Interviewer: The target is the cell division protein ZapD from Pseudomonadaceae: MSDWVDALYRCCDGVLSGDQALIGQLRDAGFDCREGCWSFRLPALHAWLIDQTATRNEPDYPSFLQRLYASDLNARLARQGAQIVIADNRGKVSESLYRLQRQP

The starting nanobody is: EVQLVESGGGVVQPGGSLRLSCAASGFTISDYIMYWYRQAAGIERELIASIFFDGVTYYVKSVKGRFTISRDNSENTMYLQMNSLRAEDTGLYYCAKSLVPHPIIGQPITLDSLYWGQGTLVTVSS

In silico complex, binder last:
């Protein structure tokens, strides 16, 4: 079951459209998040998504990475004028900071 | 120029082991996502394992627990240790690299979006 990519897209869409309840949840979880802007590192994102979709055997971190990199998430965001960028490239996927933002 | 050269394929009995090598030149393997794919006759190439630039490894269900992907950055070489081999593991094994270092998450990776080696043949038969 791989619906967590769709759930992540919906979270991104909510941040972009100003869903204040969602933005508040993300801030409470420790993310830097405001309307139209959400910054995250991948291990923290993984942990939060597992907690939100809480099922046994949900993707371990390697499976999460593989599916995320194979997904069309950023292509879907581009259709609504948004993108995820590498905001701080630390040379490692798990240490880099990524940011959801609107395209300039 | 980028090159990926696989070696280590051969004929082995069921339950046996093989170690494949992928020697890379023209780039630093630890900057990219590296992959092993396999192709059985009449079937499209299928992903079997990945290693990310921070060393995280991924395996498809059919090989998890039997295969181990690794790399030696000082030799610029990736490996696939294959244990407990089965007849269905027979095929041509390819190493592949992502086209760019540190790819952006959420861009689909297709077979056309990878750089490929030439492959090494693994035959598991009694």
């Amino acid at each position: 079951m791989s619906d967590w990519v769709d759930a992540l897209y919906r979270c991104c869409d909510g941040v972009l459209s100003g869903d204040q309840a969602l933005i508040g949840q993300l801030r409470d979880a420790g993310f830097d998040c405001r309307e139209g802007c959400w910054s995250f590192r991948l291990p923290a994102l993984h942990a939060w998504l597992i907690d939100q979709t809480a099922t046994r055997n949900e993707p371990d971190y390697p499976s999460f990475l593989q599916r995320l990199y194979a997904s069309d998430l950023n292509a879907r965001l581009a259709r609504q004028g948004a993108q995820i960028v590498i905001a701080d490239n630390r040379g490692k996927v798990s240490e880099s900071l990524y940011r959801l933002q609107r395209q300039p | 120029e980028v090159q990926l050269v696989e070696s280590g394929g051969g004929v082995v009995q069921p339950g046996g082991s093989l170690r494949l090598s992928c020697a890379a030149s023209g780039f630093t393997i630890s900057d990219y996502i590296m992959y092993w794919y396999r192709q059985a006759a009449g079937i499209e190439r299928e992903l079997i394992a990945s290693i990310f630039f921070d060393g995280v490894t991924y395996y498809v269900k059919s090989v998890k627990g039997r295969f181990t992907i690794s790399r030696d950055n000082s030799e610029n070489t990736m490996y696939l240790q294959m244990n407990s081999l089965r007849a269905e593991d027979t095929g041509l094994y390819y190493c592949a690299k992502s086209l760019v270092p540190h790819p952006i998450i959420g861009q689909p990776i297709t077979l056309d979006s990878l750089y490929w080696g030439q492959g090494t043949l693994v035959t598991v038969s009694s």

Designer: Every structure and binding outcome here is computed, not measured.

Interviewer: Is the first trial, V56Y+Q107T, predicted to improve on the start?

Designer: No, it is a step backward, so the start remains the template, our running best. Binder Val56 rests against target Tyr61, Pro62 and Leu65, and binder Gln107 shares a backbone hydrogen bond with target Ser71. The variant cannot be placed reliably, but tyrosine may crowd valine's space.

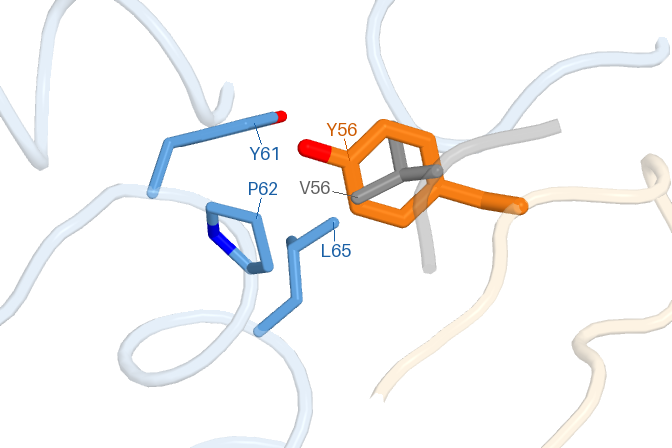
V56Y beside target Tyr61, Pro62 and Leu65, with the old side chain gray, the new one orange and target residues blue. Throughout, dashed lines are the polar contacts of just the one model drawn; the description keeps to bonds found in a majority of the models.

Interviewer: Would Y58I+I104L bind more weakly or more strongly than the template?

Designer: More weakly, by prediction. Binder Tyr58 lies across target Pro62, Ser63 and Gln66, and binder Ile104 meets target Ile86. The new geometry is uncertain, though isoleucine may cover that helix less well than a ring.

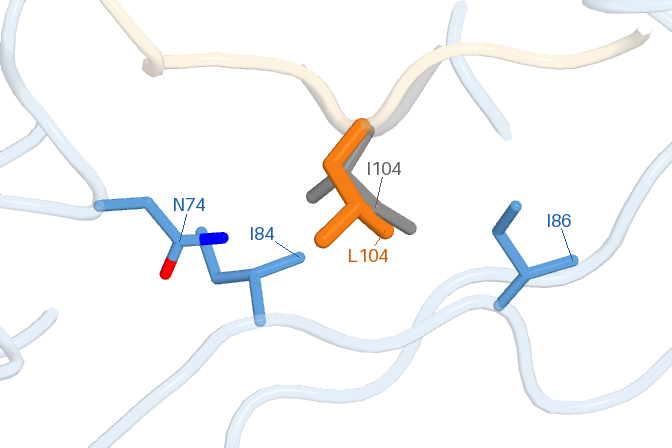
I104L near target Asn74, Ile84 and Ile86.

Interviewer: What would you anticipate from I33M+D54I?

Designer: A large predicted decline. Binder Ile33 touches target Tyr69, while binder Asp54 leans on target Lys92 and hydrogen-bonds to Ser94. No dependable structure emerges, but an isoleucine side chain cannot supply that bonding.

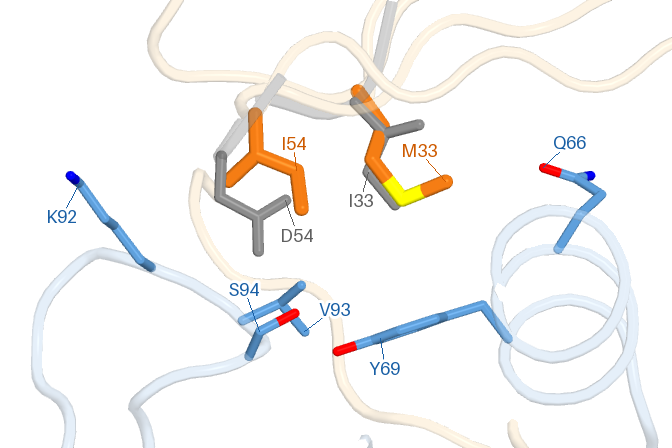
I33M+D54I with target Tyr69, Lys92 and Ser94.

Interviewer: Tell me plainly whether H102T+G106W helps or harms.

Designer: It harms predicted binding greatly. Binder His102 hydrogen-bonds to target Asn89 and Tyr98, and binder Gly106 bonds backbone to backbone with target Leu68, Leu73 and Asn74. The variant's placement is unclear; threonine may fall short, and tryptophan may block glycine's close approach.

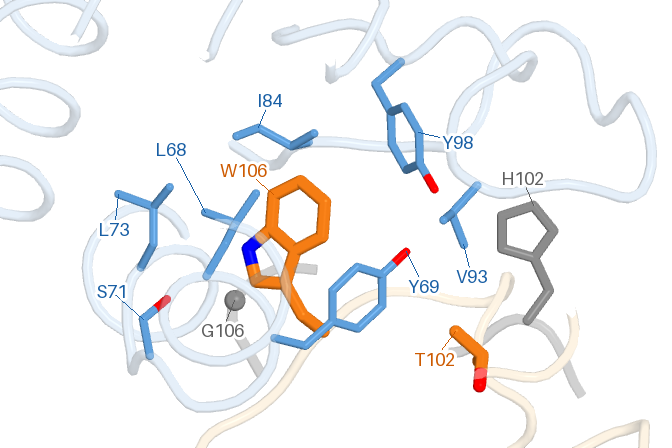
H102T+G106W with target Leu68, Leu73, Val93 and Tyr98.

Interviewer: Is F53W+G106L expected to be an improvement?

Designer: No, a long step backward, without a trustworthy model of the complex. Binder Phe53 lies against target Lys92 and Val93. Tryptophan adds bulk there, while leucine may obstruct the backbone bonds of binder Gly106.

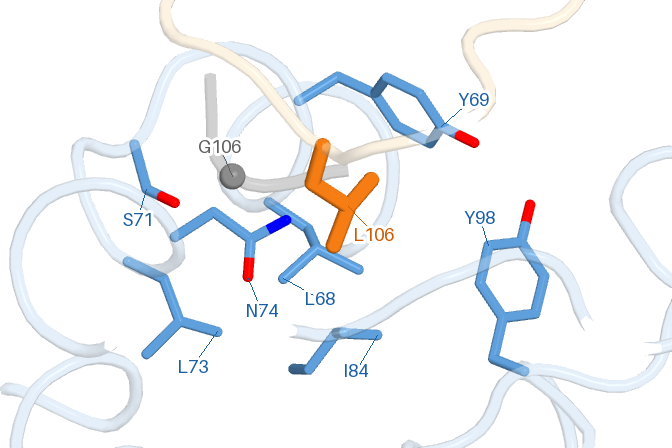
G106L near target Leu68, Leu73 and Asn74.

Interviewer: Would V56G bind more weakly or more strongly?

Designer: More weakly, the prediction says. Its contacts are uncertain, but glycine has no side chain to offer target Tyr61, Pro62 and Leu65. This lone edit suggests that filling that hydrophobic patch matters.

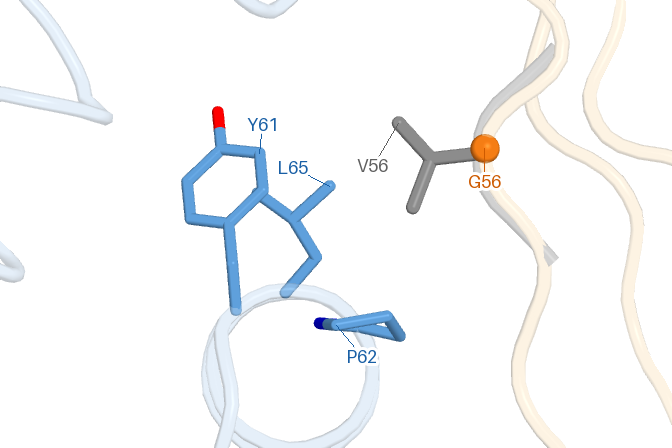
V56G laid onto the template's pose, beside target Tyr61, Pro62 and Leu65.

Interviewer: What do you expect of F52L+I109V?

Designer: A decline in computed binding. Binder Phe52 and Ile109 both touch target Tyr69, and the phenylalanine also meets target Leu65. Smaller side chains may loosen that packing, although their positions are unresolved.

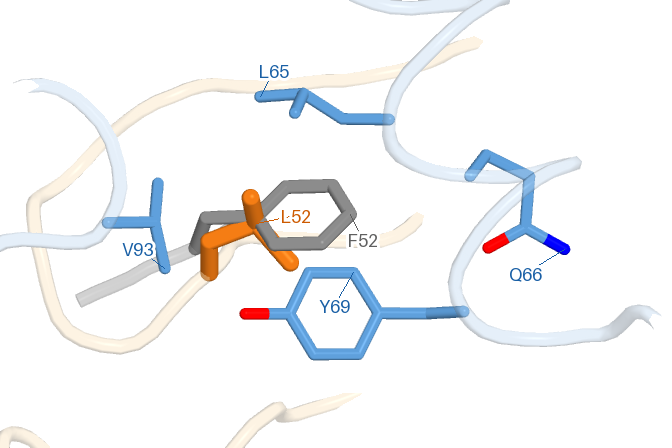
F52L with target Leu65, Gln66, Tyr69 and Val93.

Interviewer: Does V56T+I109D help or harm?

Designer: It is predicted to harm. Binder Val56 and Ile109 give target Leu65 and Tyr69 nonpolar partners. With no reliable placement, I can only infer that polarity, especially a charge beside the tyrosine ring, is costly.

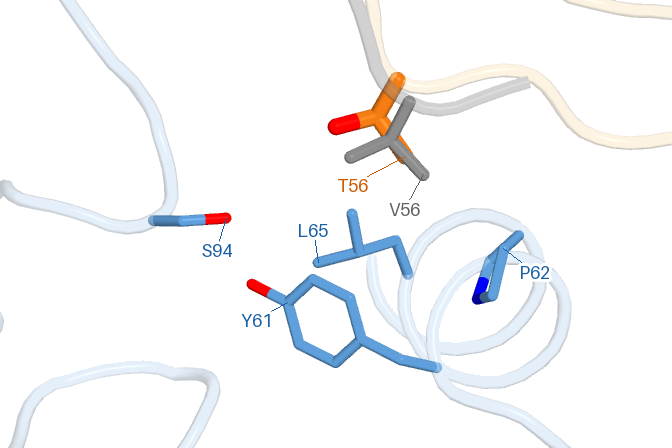
V56T near target Tyr61, Pro62 and Leu65.

Interviewer: Is D54N+P108S predicted to beat the template?

Designer: No, it falls far behind. Binder Asp54 sits by target Lys92 and Ser94, and binder Pro108 by target Asp72. Losing the charge near lysine or the loop's rigid proline could be responsible; the structure is too uncertain to say.

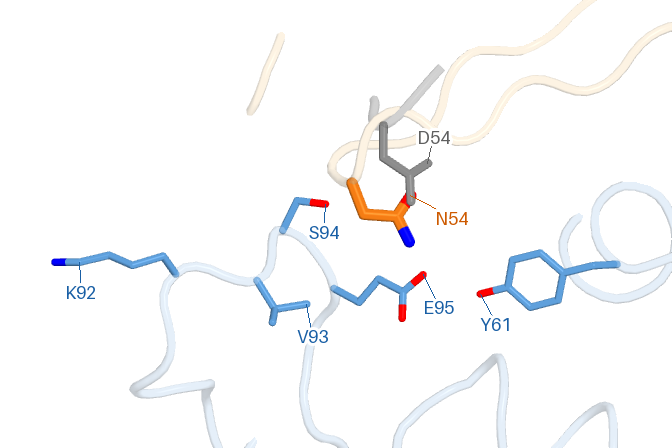
D54N beside target Lys92, Val93 and Ser94.

Interviewer: Would I33F+G106R weaken or strengthen binding?

Designer: Weaken it greatly, by prediction, leaving no clear binding arrangement. Phenylalanine adds bulk where binder Ile33 meets target Tyr69. Arginine, like the other replacements for binder Gly106, may hold the two backbones apart.

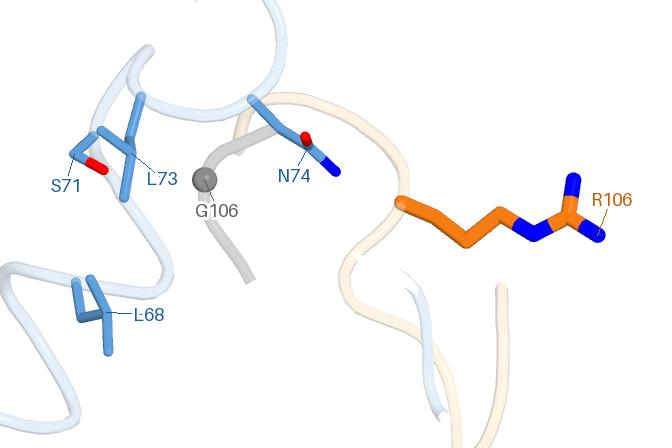
G106R laid onto the template's pose, near target Leu68, Ser71, Leu73 and Asn74.

Interviewer: What outcome would you anticipate for I104P+P108R?

Designer: A predicted improvement, and this becomes the template. Binder Arg108 keeps proline's contact with target Asp72, plausibly adding charge attraction, and gains a backbone bond to target Ser71. Binder Pro104 gives up target Ile86 and only grazes Tyr69. Elsewhere, binder Gly106 gains a backbone bond to target Ala75, while binder His102 loses its bonds to target Asn89 and Tyr98. Neither edit can take the credit alone.

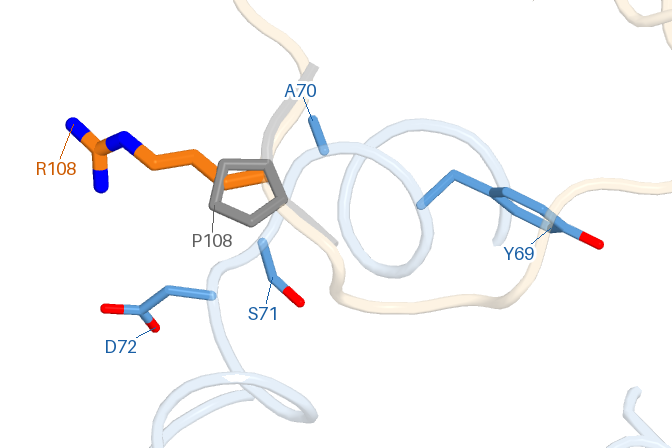
P108R beside target Ser71 and Asp72.

Interviewer: Plainly, does F53N+P103A help or harm?

Designer: It helps predicted binding, and both edits carry forward. Where phenylalanine only rested against a target loop, binder Asn53 hydrogen-bonds to that loop's backbone at Gly91 and Val93. This may outweigh binder Ala103 losing proline's backbone bond and close packing with target Tyr69.

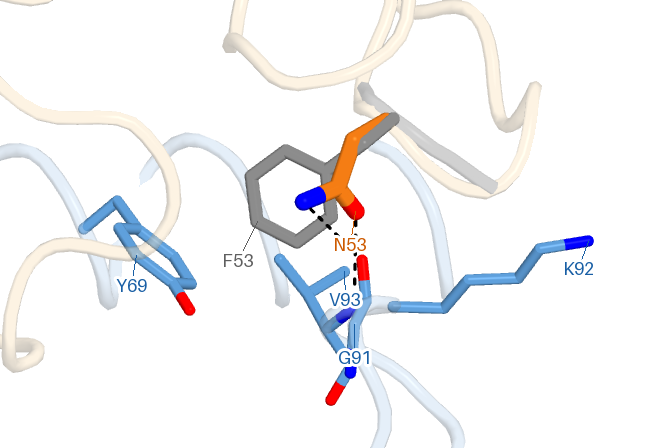
F53N with target Gly91, Lys92 and Val93.

Interviewer: Is I33V+N53Q predicted to improve on this template?

Designer: No, it is a large step backward. Binder Val33 loses steady contact with target Tyr69, and binder Gln53 merely brushes target Gly91 and Val93, without asparagine's bonds. Valine may be too short and glutamine too long. Binder Gly106 also loses bonds to target Leu73 and Ala75.

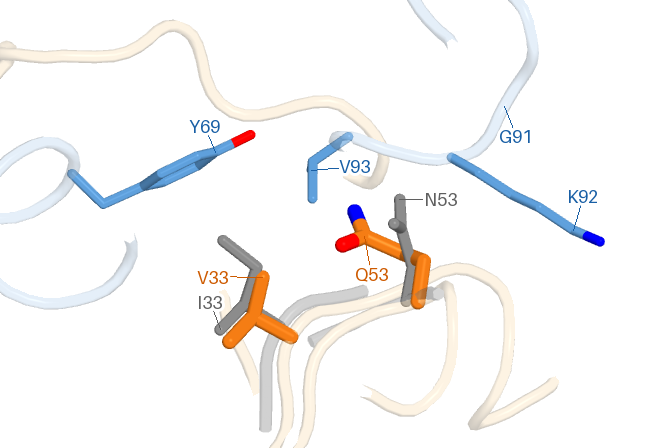
I33V+N53Q with target Tyr69, Gly91 and Val93.

Interviewer: Would A103P bind more weakly or more strongly?

Designer: More strongly, by prediction, so it enters the template. Alanine only skims target Tyr69, whereas binder Pro103 regains its packing and backbone bond there, perhaps by stiffening CDR3. With proline restored, the predicted gain over the I104P+P108R template belongs to F53N.

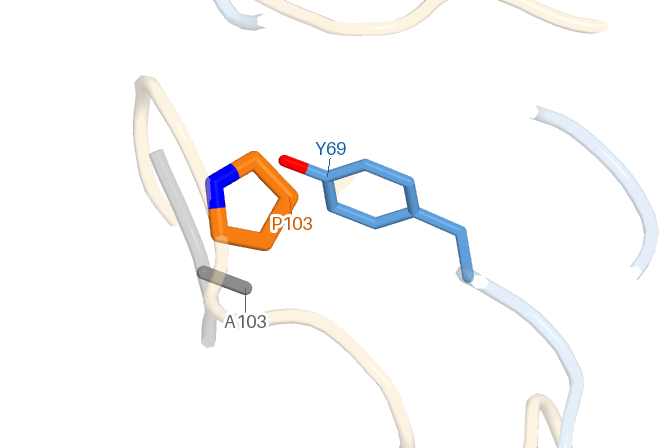
A103P beside target Tyr69.

Interviewer: What would you expect from I33L+R108P?

Designer: Essentially no predicted change, so the template stays. Binder Leu33 still reaches target Tyr69. Binder Pro108 loses the backbone bond to target Ser71 but touches it and Asp72, suggesting arginine is not essential.

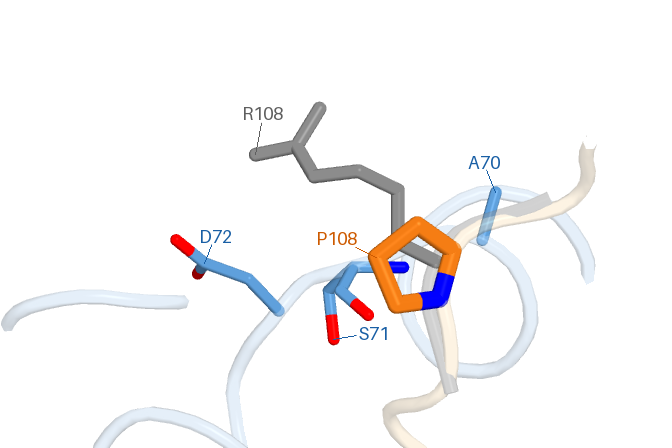
R108P near target Ala70, Ser71 and Asp72.

Interviewer: Does N53W help or harm?

Designer: It harms modelled binding greatly. Binder Trp53 lies against target Tyr69, Lys92 and Val93 but forfeits asparagine's bonds to the loop backbone. Binder Phe52 also loses target Val93. Added bulk appears a poor substitute for well-placed hydrogen bonds.

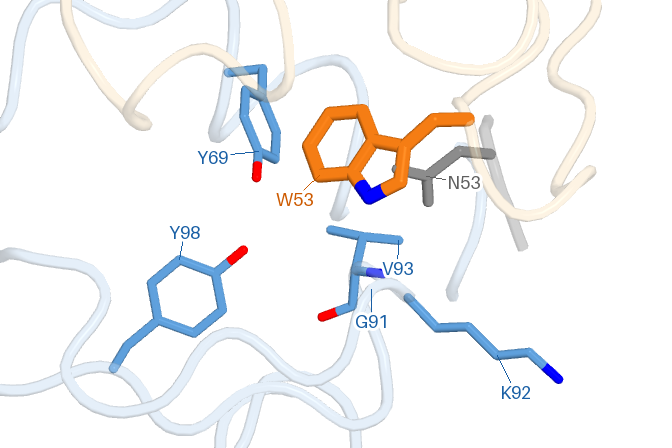
N53W with target Tyr69, Gly91, Lys92 and Val93.

Interviewer: Is R108P+I109P a predicted improvement?

Designer: No, a step backward. Binder Pro109 touches target Ala70, as isoleucine does in this template, but binder positions 108 and 54 lose bonds to the backbones of target Ser71 and Ser94. Since R108P is tolerated alongside I33L, I suspect adjacent prolines overconstrain the loop.

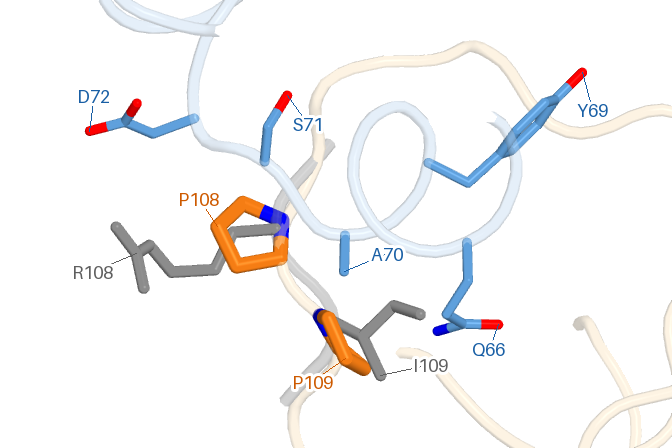
R108P+I109P with target Ala70, Ser71 and Asp72.

Interviewer: Would N53D+V56T weaken or strengthen binding?

Designer: Probably neither; the predictions are roughly equal, and the template stands. Binder Asp53, similar in size to asparagine, still bonds to the backbone of target Val93. Binder Thr56, shaped like valine, keeps target Pro62 and Leu65 but loses Tyr61. That tolerance hints that I109D is the costlier half of V56T+I109D.

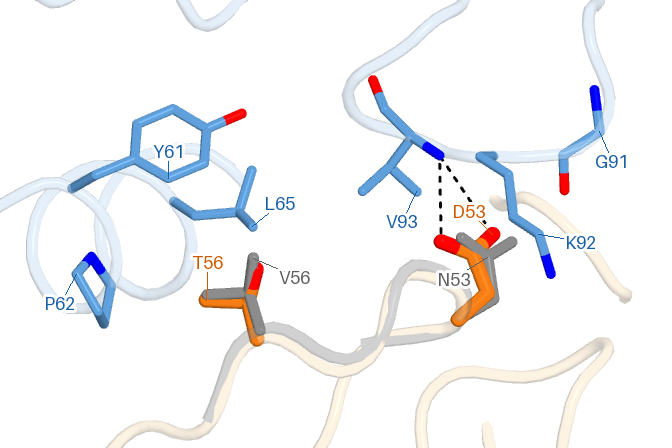
N53D+V56T with target Pro62, Leu65, Lys92 and Val93.

Interviewer: What do you anticipate for F52W+Y58S?

Designer: A large predicted decline. Binder Trp52 retains target Leu65, Gln66 and Val93 but loses Tyr69. Binder Ser58 keeps target Pro62 and hydrogen-bonds to Gln66, but loses Ser63. Poorer coverage of the helix, from either edit, may explain it.

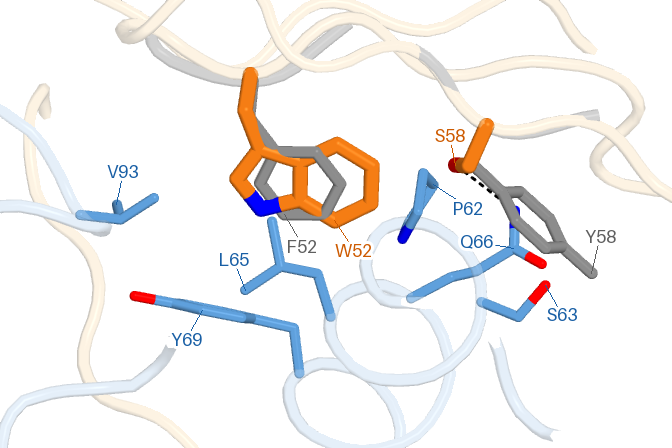
F52W+Y58S with target Pro62, Ser63, Gln66 and Tyr69.

Interviewer: Which design ranks highest overall?

Designer: The one carrying F53N+I104P+P108R, predicted to bind far better than the start: EVQLVESGGGVVQPGGSLRLSCAASGFTISDYIMYWYRQAAGIERELIASIFNDGVTYYVKSVKGRFTISRDNSENTMYLQMNSLRAEDTGLYYCAKSLVPHPPIGQRITLDSLYWGQGTLVTVSS

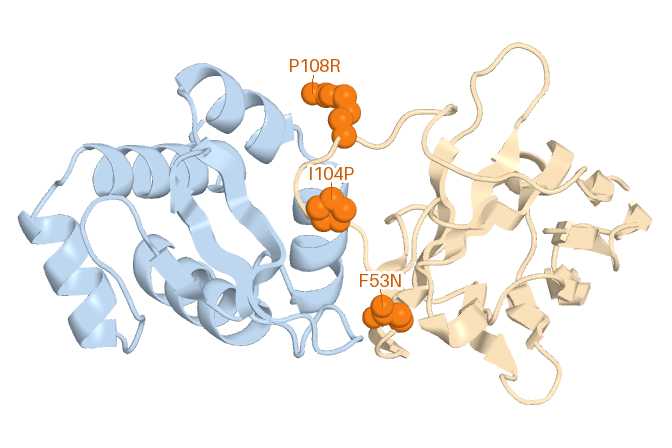
The final complex, with the target pale blue, the binder pale orange and side chains that differ from the start as orange spheres.

Interviewer: What does this target want from a binder?

Designer: Numbering sequentially along the nanobody, the predictions favor a short polar residue at 53, asparagine or perhaps aspartate, bonding to the target's Gly91 to Val93 loop, with binder Asp54 engaging target Ser94. Along the target helix from Tyr61 to Tyr69, they favor binder Phe52 and Tyr58, isoleucine or leucine at 33, and a small branched residue at 56.

In CDR3, they favor Pro103 against target Tyr69, Gly106 for close backbone pairing, and isoleucine at 109. Binder Pro104 and Arg108 help as a pair, though the arginine appears replaceable.

The clearest things to avoid in the binder are tryptophan at 53, glycine at 56 and alanine at 103. Paired edits also argue, less directly, against bulk at 106, replacing Asp54 or His102, and losing the ring at 58.